# Substitutions in a minibinder against a DUF1499 protein

The target is a DUF1499 domain-containing protein from Rhodospirillales.

Target sequence: MIGLIFSRGAEGVPPPQPLDFATLVLPSSPNTCLLTPSTAPGQGHLHHDPFPVTTEAAFAAIRAIAAGQPRTYPLADYPARFQAQWVVRSRLMNYPDIVVAEAAPAGDGTGLWLYSRSLLGRSDFGVNRARVMAWLGAFEDRLRRG

Starting binder sequence: DEEDREEIIEIIIEELLKELNEAIAKFIKKGSKSINLYIDLLEAISDLFEFLEMVLFGDEDFTEEDFEELFEQ

Predicted structure:
Amino acid sequence: MIGLIFSRGAEGVPPPQPLDFATLVLPSSPNTCLLTPSTAPGQGHLHHDPFPVTTEAAFAAIRAIAAGQPRTYPLADYPARFQAQWVVRSRLMNYPDIVVAEAAPAGDGTGLWLYSRSLLGRSDFGVNRARVMAWLGAFEDRLRRG
Amino acid sequence: DEEDREEIIEIIIEELLKELNEAIAKFIKKGSKSINLYIDLLEAISDLFEFLEMVLFGDEDFTEEDFEELFEQ
Repeated sequence: MIGLIFSRGAEGVPPPQPLDFATLVLPSSPNTCLLTPSTAPGQGHLHHDPFPVTTEAAFAAIRAIAAGQPRTYPLADYPARFQAQWVVRSRLMNYPDIVVAEAAPAGDGTGLWLYSRSLLGRSDFGVNRARVMAWLGAFEDRLRRG
Repeated sequence: DEEDREEIIEIIIEELLKELNEAIAKFIKKGSKSINLYIDLLEAISDLFEFLEMVLFGDEDFTEEDFEELFEQ
């Protein structure tokens, strides 16, 4: 939809709602990437073992990572669920991607869900997967440093 | 008209190609040591192809006002 590229920041995208990862059905298009805890893999493309931190610490960390990312704008915050959402816009065309992160108890620690998807087009040439991997890497680094 | 539409499309494609060339140059210069440069490269490729798909298969066209809003503000 061409109108999506003329809005700015988190404006003009579909109204957000909390995402329930247990009932999520991934779209058929290849322009998504879902990271799930290895203890609850679901439909995830990527998995990671739970982290040895509190849910509160994990949630604060992923929000801090997102805040440092270029062209990344807060879309929704659901602190009672430890879930937050962002719009990420491409540099030239302003194409919107939606990122959702959630932290919850898993195994002996805290699981991280991280879901990046494009609102426009069908193929992303791996952008969403690369973003999920980059955010995960930064999240791990931040937790290691405290 | 159709000539104006084609001109707008050409300008957008030229800007997308410029962005892609810059991303390629940065990636080659710094190599595979930066995930952010890799993401920038993939994004430039994706933006170009998504635009081409919009032109070929989309229901909507750019107007002069759309172009001005996107690039001249």

All structures and binding changes described here are computational predictions, not experimental observations.

## 1. L16F and E69L

Variant L16F/E69L is predicted to behave as a compromised binder. In the parent sequence, L16 in helix 1 rests against target L92 and M93, and E69 in helix 3 against target F6. The candidate cannot be placed reliably on the target, so its contacts offer no explanation. It is set aside.

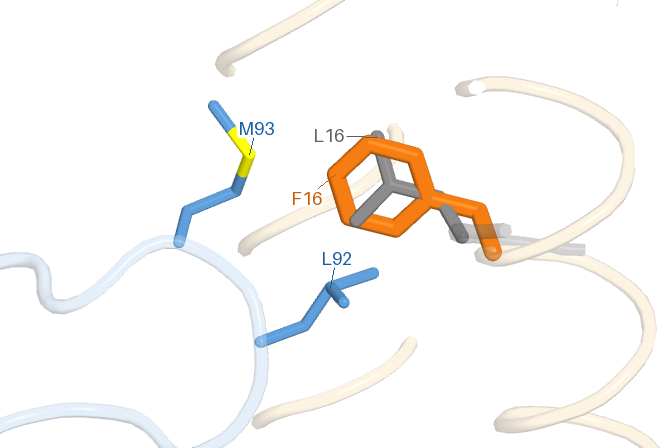
L16F beside target L92 and M93, with the old side chain gray, the new one orange and target residues blue. Dashes in these pictures mark polar contacts in a single prediction; some don't hold up in repeat predictions, and the text doesn't count them.

## 2. Q73R

With Q73R, the modelled complex stays as stable as before. Neither glutamine nor arginine at the binder's C-terminus makes lasting contact with the target, so the added charge appears to have no partner. The parent sequence is retained.

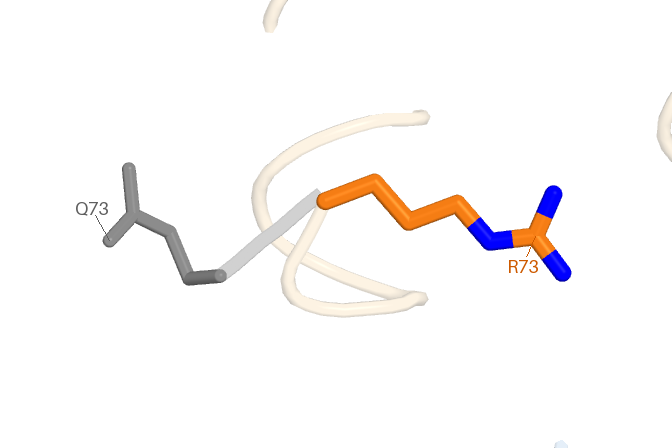
Q73R, with the old binder overlaid on the new pose and no target residue near enough to draw.

## 3. E50L

The E50L variant's engagement with the target is predicted to intensify. E50 in helix 2 lies against target Y95 and G121; leucine keeps these contacts and also reaches L120. This largely nonpolar patch probably suits a hydrocarbon side chain better than a carboxylate, which is costly to strip of water. Binder E19 also gains target L92, while binder S46 loses target D124. E50L is carried forward.

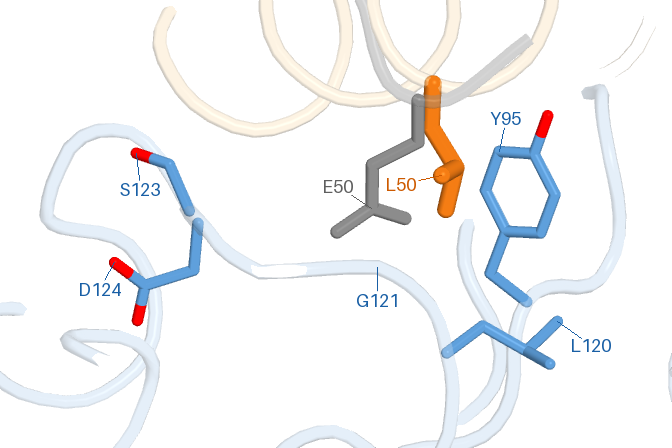
E50L with target Y95, L120, G121, S123 and D124.

## 4. E15S and E69L

The E15S/E69L variant is expected to bind as strongly as the parent sequence. Residue 15 in helix 1 only grazes target L92 in either form, and L69 meets target F6 as the glutamate did. Neither substitution is kept. The tolerance of E69L here suggests that L16F was the liability in candidate 1, although it is never tested alone.

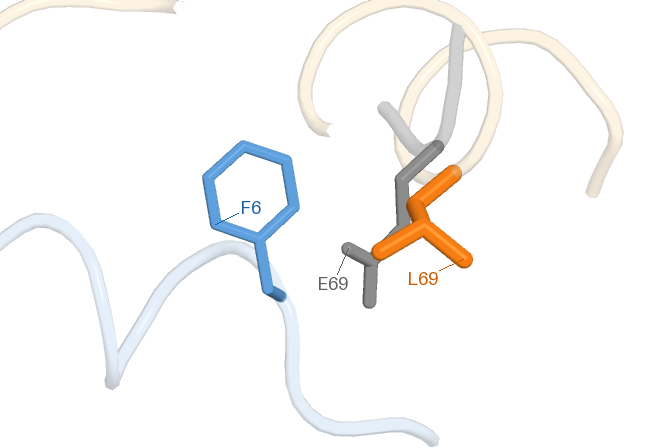
E69L beside target F6.

## 5. L42I and F71M

Together, L42I and F71M are likely neutral for binding. Isoleucine preserves the hydrophobic contact of helix 2 with target G126 and V127. In helix 3, methionine gives up the contact that F71 made with target L92, with no evident net cost. The parent sequence stands.

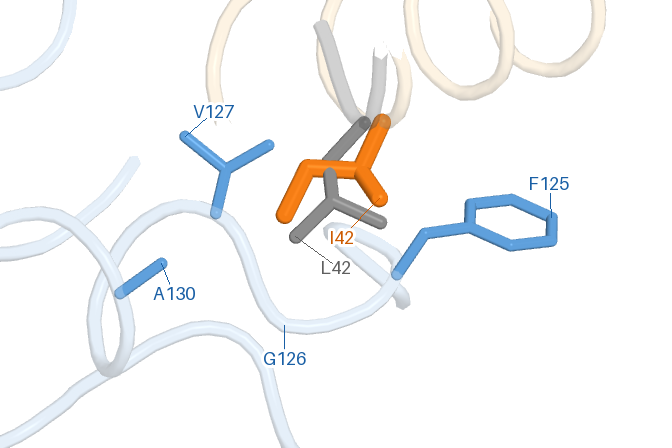
L42I with target F125, G126, V127 and A130.

## 6. I35P and I39V

Variant I35P/I39V is predicted to behave as an improved binder. Both positions lie early in helix 2 and keep their partners, target A134 for residue 35 and target A130 for residue 39, so the contacts do not explain the gain. Smaller side chains may sit more comfortably against this target helix, and proline is often accommodated near a helix start. Both are carried forward, their separate contributions unknown.

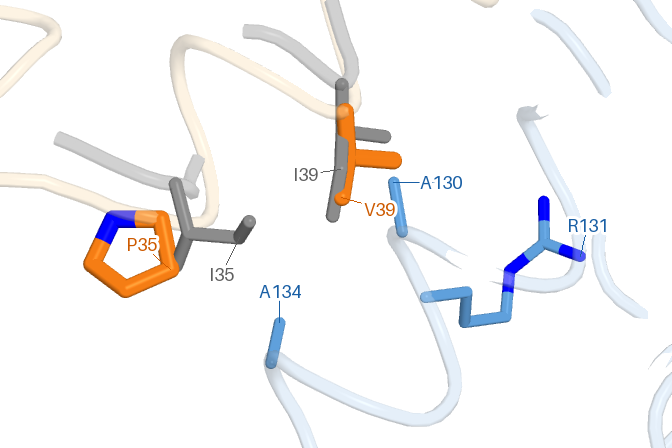
I39V and I35P with target A130, R131 and A134.

## 7. I45K

Owing to I45K, the modelled complex weakens. Lysine still touches target F125 from helix 2, as isoleucine did, but the binder settles in a different position. Binder L16 leaves target L92 and M93, and binder E19 loses its salt bridge to target R91; new contacts, including a salt bridge from binder E43 to target R131, do not compensate. A charge at this hydrophobic position plausibly disturbs how the helices sit together. I45 is retained.

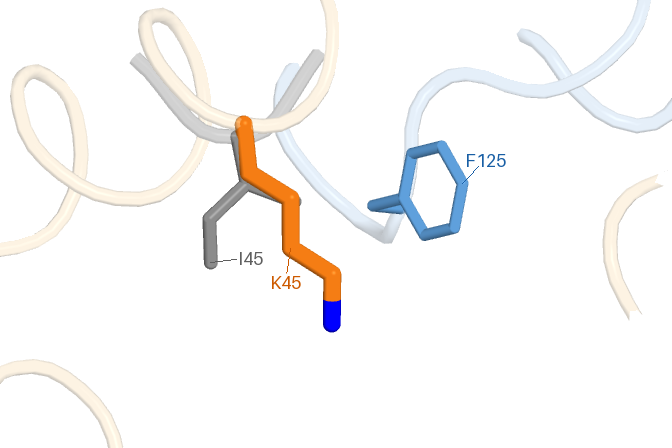
I45K beside target F125.

## 8. E69D

The E69D variant's engagement with the target likely remains steady. The shorter acid no longer reaches target F6 and only brushes target R8. Binder F67 picks up contact with target F6 while binder F62 loses it, suggesting that this end of the interface can rearrange at little cost. The substitution is not adopted.

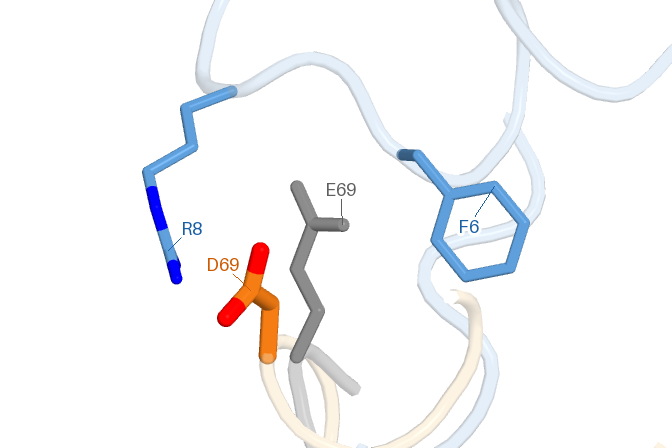
E69D with target F6 and R8.

## 9. E15P and D40S

The E15P/D40S variant is expected to bind far less strongly than the parent sequence. Residue 15 remains marginal to target L92, while serine in helix 2 drops the faint contact of D40 with target R71. Binder E43 moves from target S90 and R91 toward V127 and R131. Proline may distort the middle of helix 1, and removing an acid near an arginine may also hurt, but the effects cannot be separated. Both are discarded.

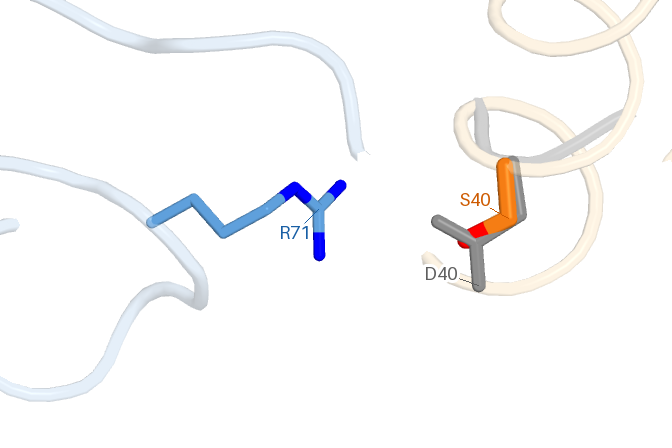
D40S beside target R71.

## 10. E15R and L70F

The combination of E15R and L70F is likely neutral for binding. R15 stays at the fringe of target L92. In helix 3, F70 keeps the leucine's contacts with target F6 and M93 and adds N94. However, binder F62 loses target I2 and I5, and binder M54 loses target Y95, so contacts seem merely redistributed. The parent sequence is unchanged.

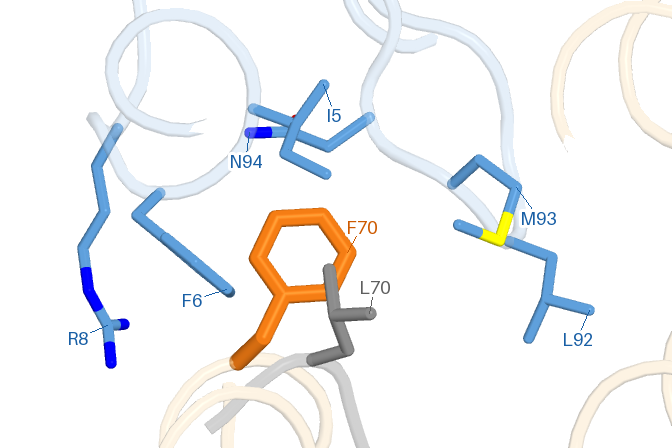
L70F with target I5, F6, R8, L92, M93 and N94.

## 11. I45R and L50Y

Variant I45R/L50Y is predicted to behave as a compromised binder. R45 replaces nonpolar contact with target F125 by a hydrogen bond to its backbone. Y50 keeps target Y95, trades L120 for G121 and F125, and hydrogen-bonds to the backbone of target R122 and S123. Yet the binder is displaced, and its L16 and E19 lose the same contacts as with I45K. The resemblance implicates the charge at 45, without clearing the tyrosine. Neither is kept.

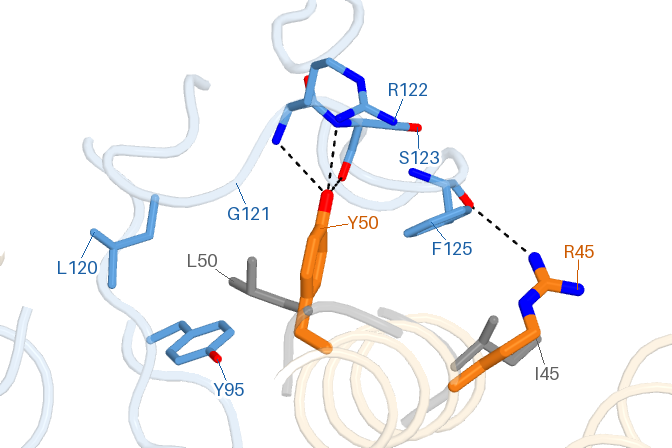
L50Y and I45R with target Y95, L120, G121, R122, S123 and F125.

## 12. E19I

With E19I, the modelled complex holds about as well as before. Helix 1 exchanges a salt bridge to target R91 for nonpolar contact with R91 and L92, while binder D47 loses its hold on target M93. The gains and losses apparently balance, and E19 is retained.

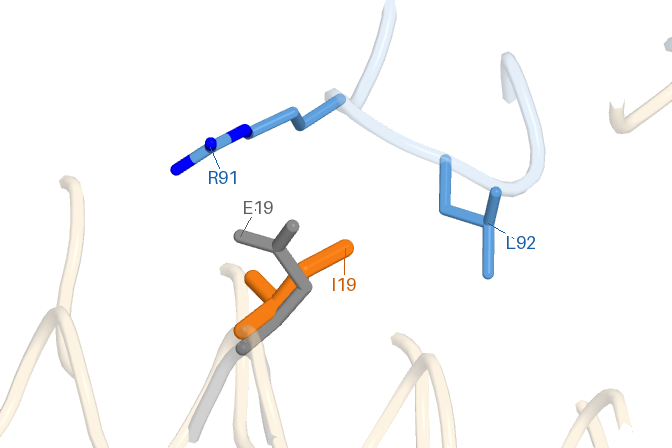
E19I with target R91 and L92.

## 13. E43D and S46R

The E43D/S46R variant's engagement with the target is predicted to intensify. S46 in helix 2 only skims the target loop from S123 to V127. Arginine lies along target D124, F125 and V127, forms a salt bridge with D97 and hydrogen-bonds to S118, despite the like charge of target R131 nearby. D43 loses the glutamate's salt bridge to target R71 but keeps its contacts with S90 and the R91 backbone. Binder L50 also moves from target L120 to F125.

The reach and charge of R46 offer the likeliest explanation, though neither substitution is isolated. Both are carried forward.

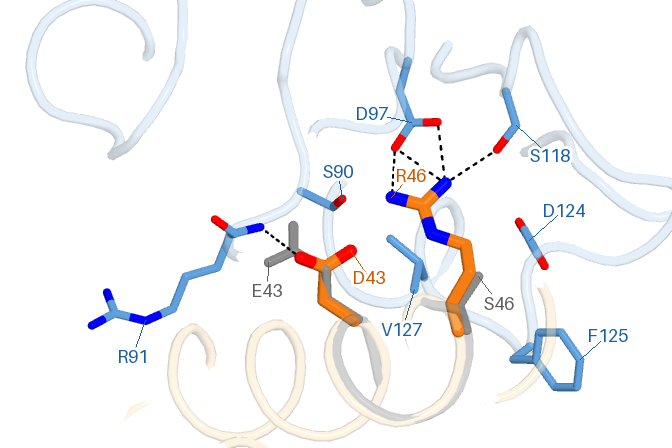
S46R and E43D with target S90, R91, D97, S118, D124, F125 and V127.

## 14. D47E and F49M

The D47E/F49M variant is expected to bind more strongly than the parent sequence. In helix 2, E47 preserves the aspartate's hydrogen bonds to target S90 and the backbone of L92 and M93. It still lies against M93 and Y95, and now against S90 and L92 too. M49 meets target F125, as phenylalanine did. The longer acid may fit this surface more closely, even though binder D43 loses its bond to the target R91 backbone, but methionine could also contribute. Both enter the parent sequence.

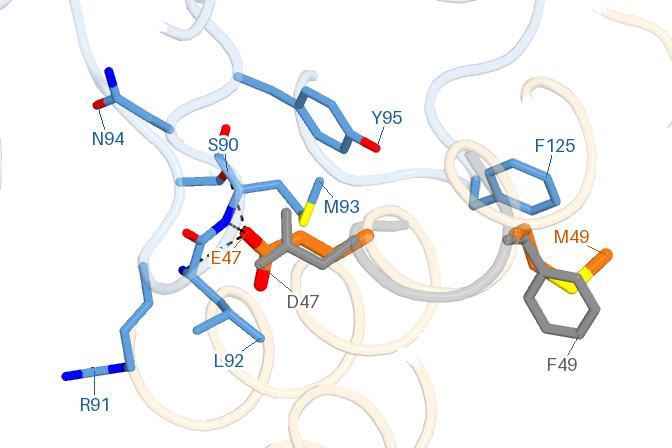
D47E and F49M with target S90, R91, L92, M93, N94, Y95 and F125.

## 15. Q73R

Q73R is likely neutral for binding relative to the updated parent sequence. The terminal glutamine now grazes target I5, F6, R8 and N94, and arginine comes to rest against R8. Contact between like-charged residues at a chain end probably offers little, and the substitution is not kept.

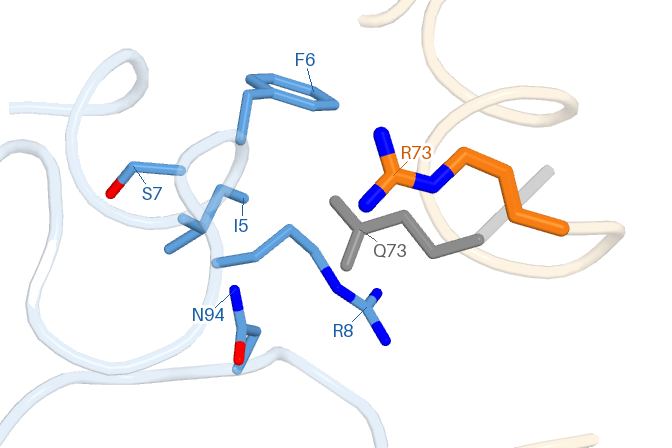
Q73R with target I5, F6, S7, R8 and N94.

## 16. P35K and Q73R

Variant P35K/Q73R is predicted to behave as a binder equivalent to the parent sequence. K35 maintains contact with target A134, although binder N36 loses a hydrogen bond to target Q69. R73 now lightly touches target R91 and L92, consistent with a mobile terminus. Proline thus appears dispensable at 35, but the parent sequence is retained.

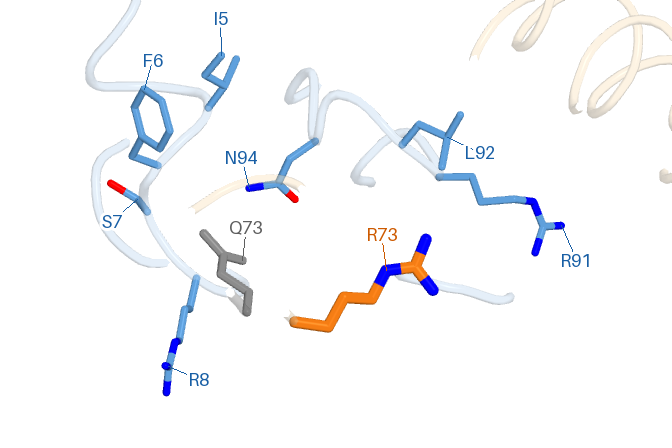
Q73R with target I5, F6, S7, R8, R91, L92 and N94.

## 17. F57A and D66Q

With F57A and D66Q, the modelled complex keeps its stability. Residue 57 in helix 2 has no persistent target partner in either form. Q66 in helix 3 meets target F6 as aspartate did, suggesting that this contact needs no charge. Neither substitution is adopted.

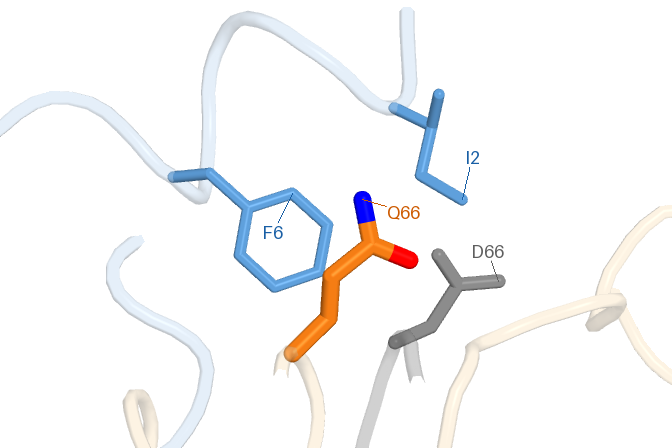
D66Q with target I2 and F6.

## 18. I45K and Q73R

The I45K/Q73R variant's engagement with the target is predicted to fade sharply. R73 drifts clear of the target, and residue 45 has no stable target contact before or after substitution. Nevertheless, the binder again moves, separating its L16 and E19 from target R91, L92 and M93. Because Q73R alone is neutral in this parent sequence, I45K is the probable cause, perhaps acting through the binder's own packing. The candidate is discarded.

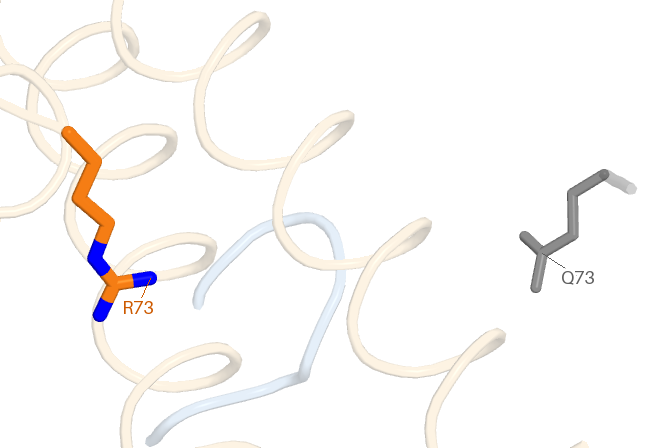
Q73R, with the old binder superposed on the new pose and no target residue within drawing range.

## Final design and target preferences

The best design is candidate 14, which carries I35P, I39V, E43D, S46R, D47E, F49M and E50L. It is predicted to bind far better than the starting design, with a confidently modelled interface.

Final binder sequence: DEEDREEIIEIIIEELLKELNEAIAKFIKKGSKSPNLYVDLLDAIRELMLFLEMVLFGDEDFTEEDFEELFEQ

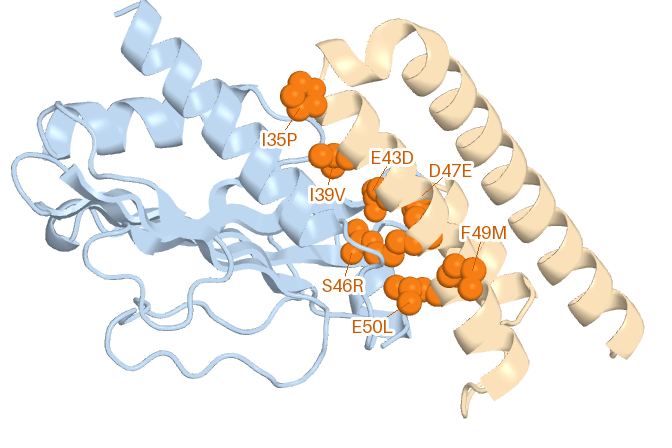
The final complex, with the target pale blue, the binder pale orange and side chains that differ from the start as orange spheres.

The predictions favor an interface carried by helix 2, where every retained substitution lies. Arginine suits binder position 46, reaching target D97 and S118, and glutamate suits 47, bonding to target S90 and the L92 and M93 backbone. Each arrived with a second substitution, so their individual credit is inferred. The clearest single preference is leucine over glutamate at 50, against target Y95. Modest nonpolar side chains at binder positions 39, 42 and 49 cover target A130, V127 and F125, respectively, and binder D40 pairs with target R71 and R91.

On the flanks, the predictions favor keeping binder L16, F51 and L70 around target M93. Binder positions 19, 35, 66, 69 and 73 tolerate the alternatives tried at them in most settings, without predicted gain over the final residues.

The chief thing to avoid is a positive charge at binder position 45, which consistently accompanies loss of helix 1 contacts and weaker predicted binding, even when new hydrogen bonds form. Phenylalanine at 16, proline at 15 and removal of the acid at 40 also warrant caution, although each is tested only in combination.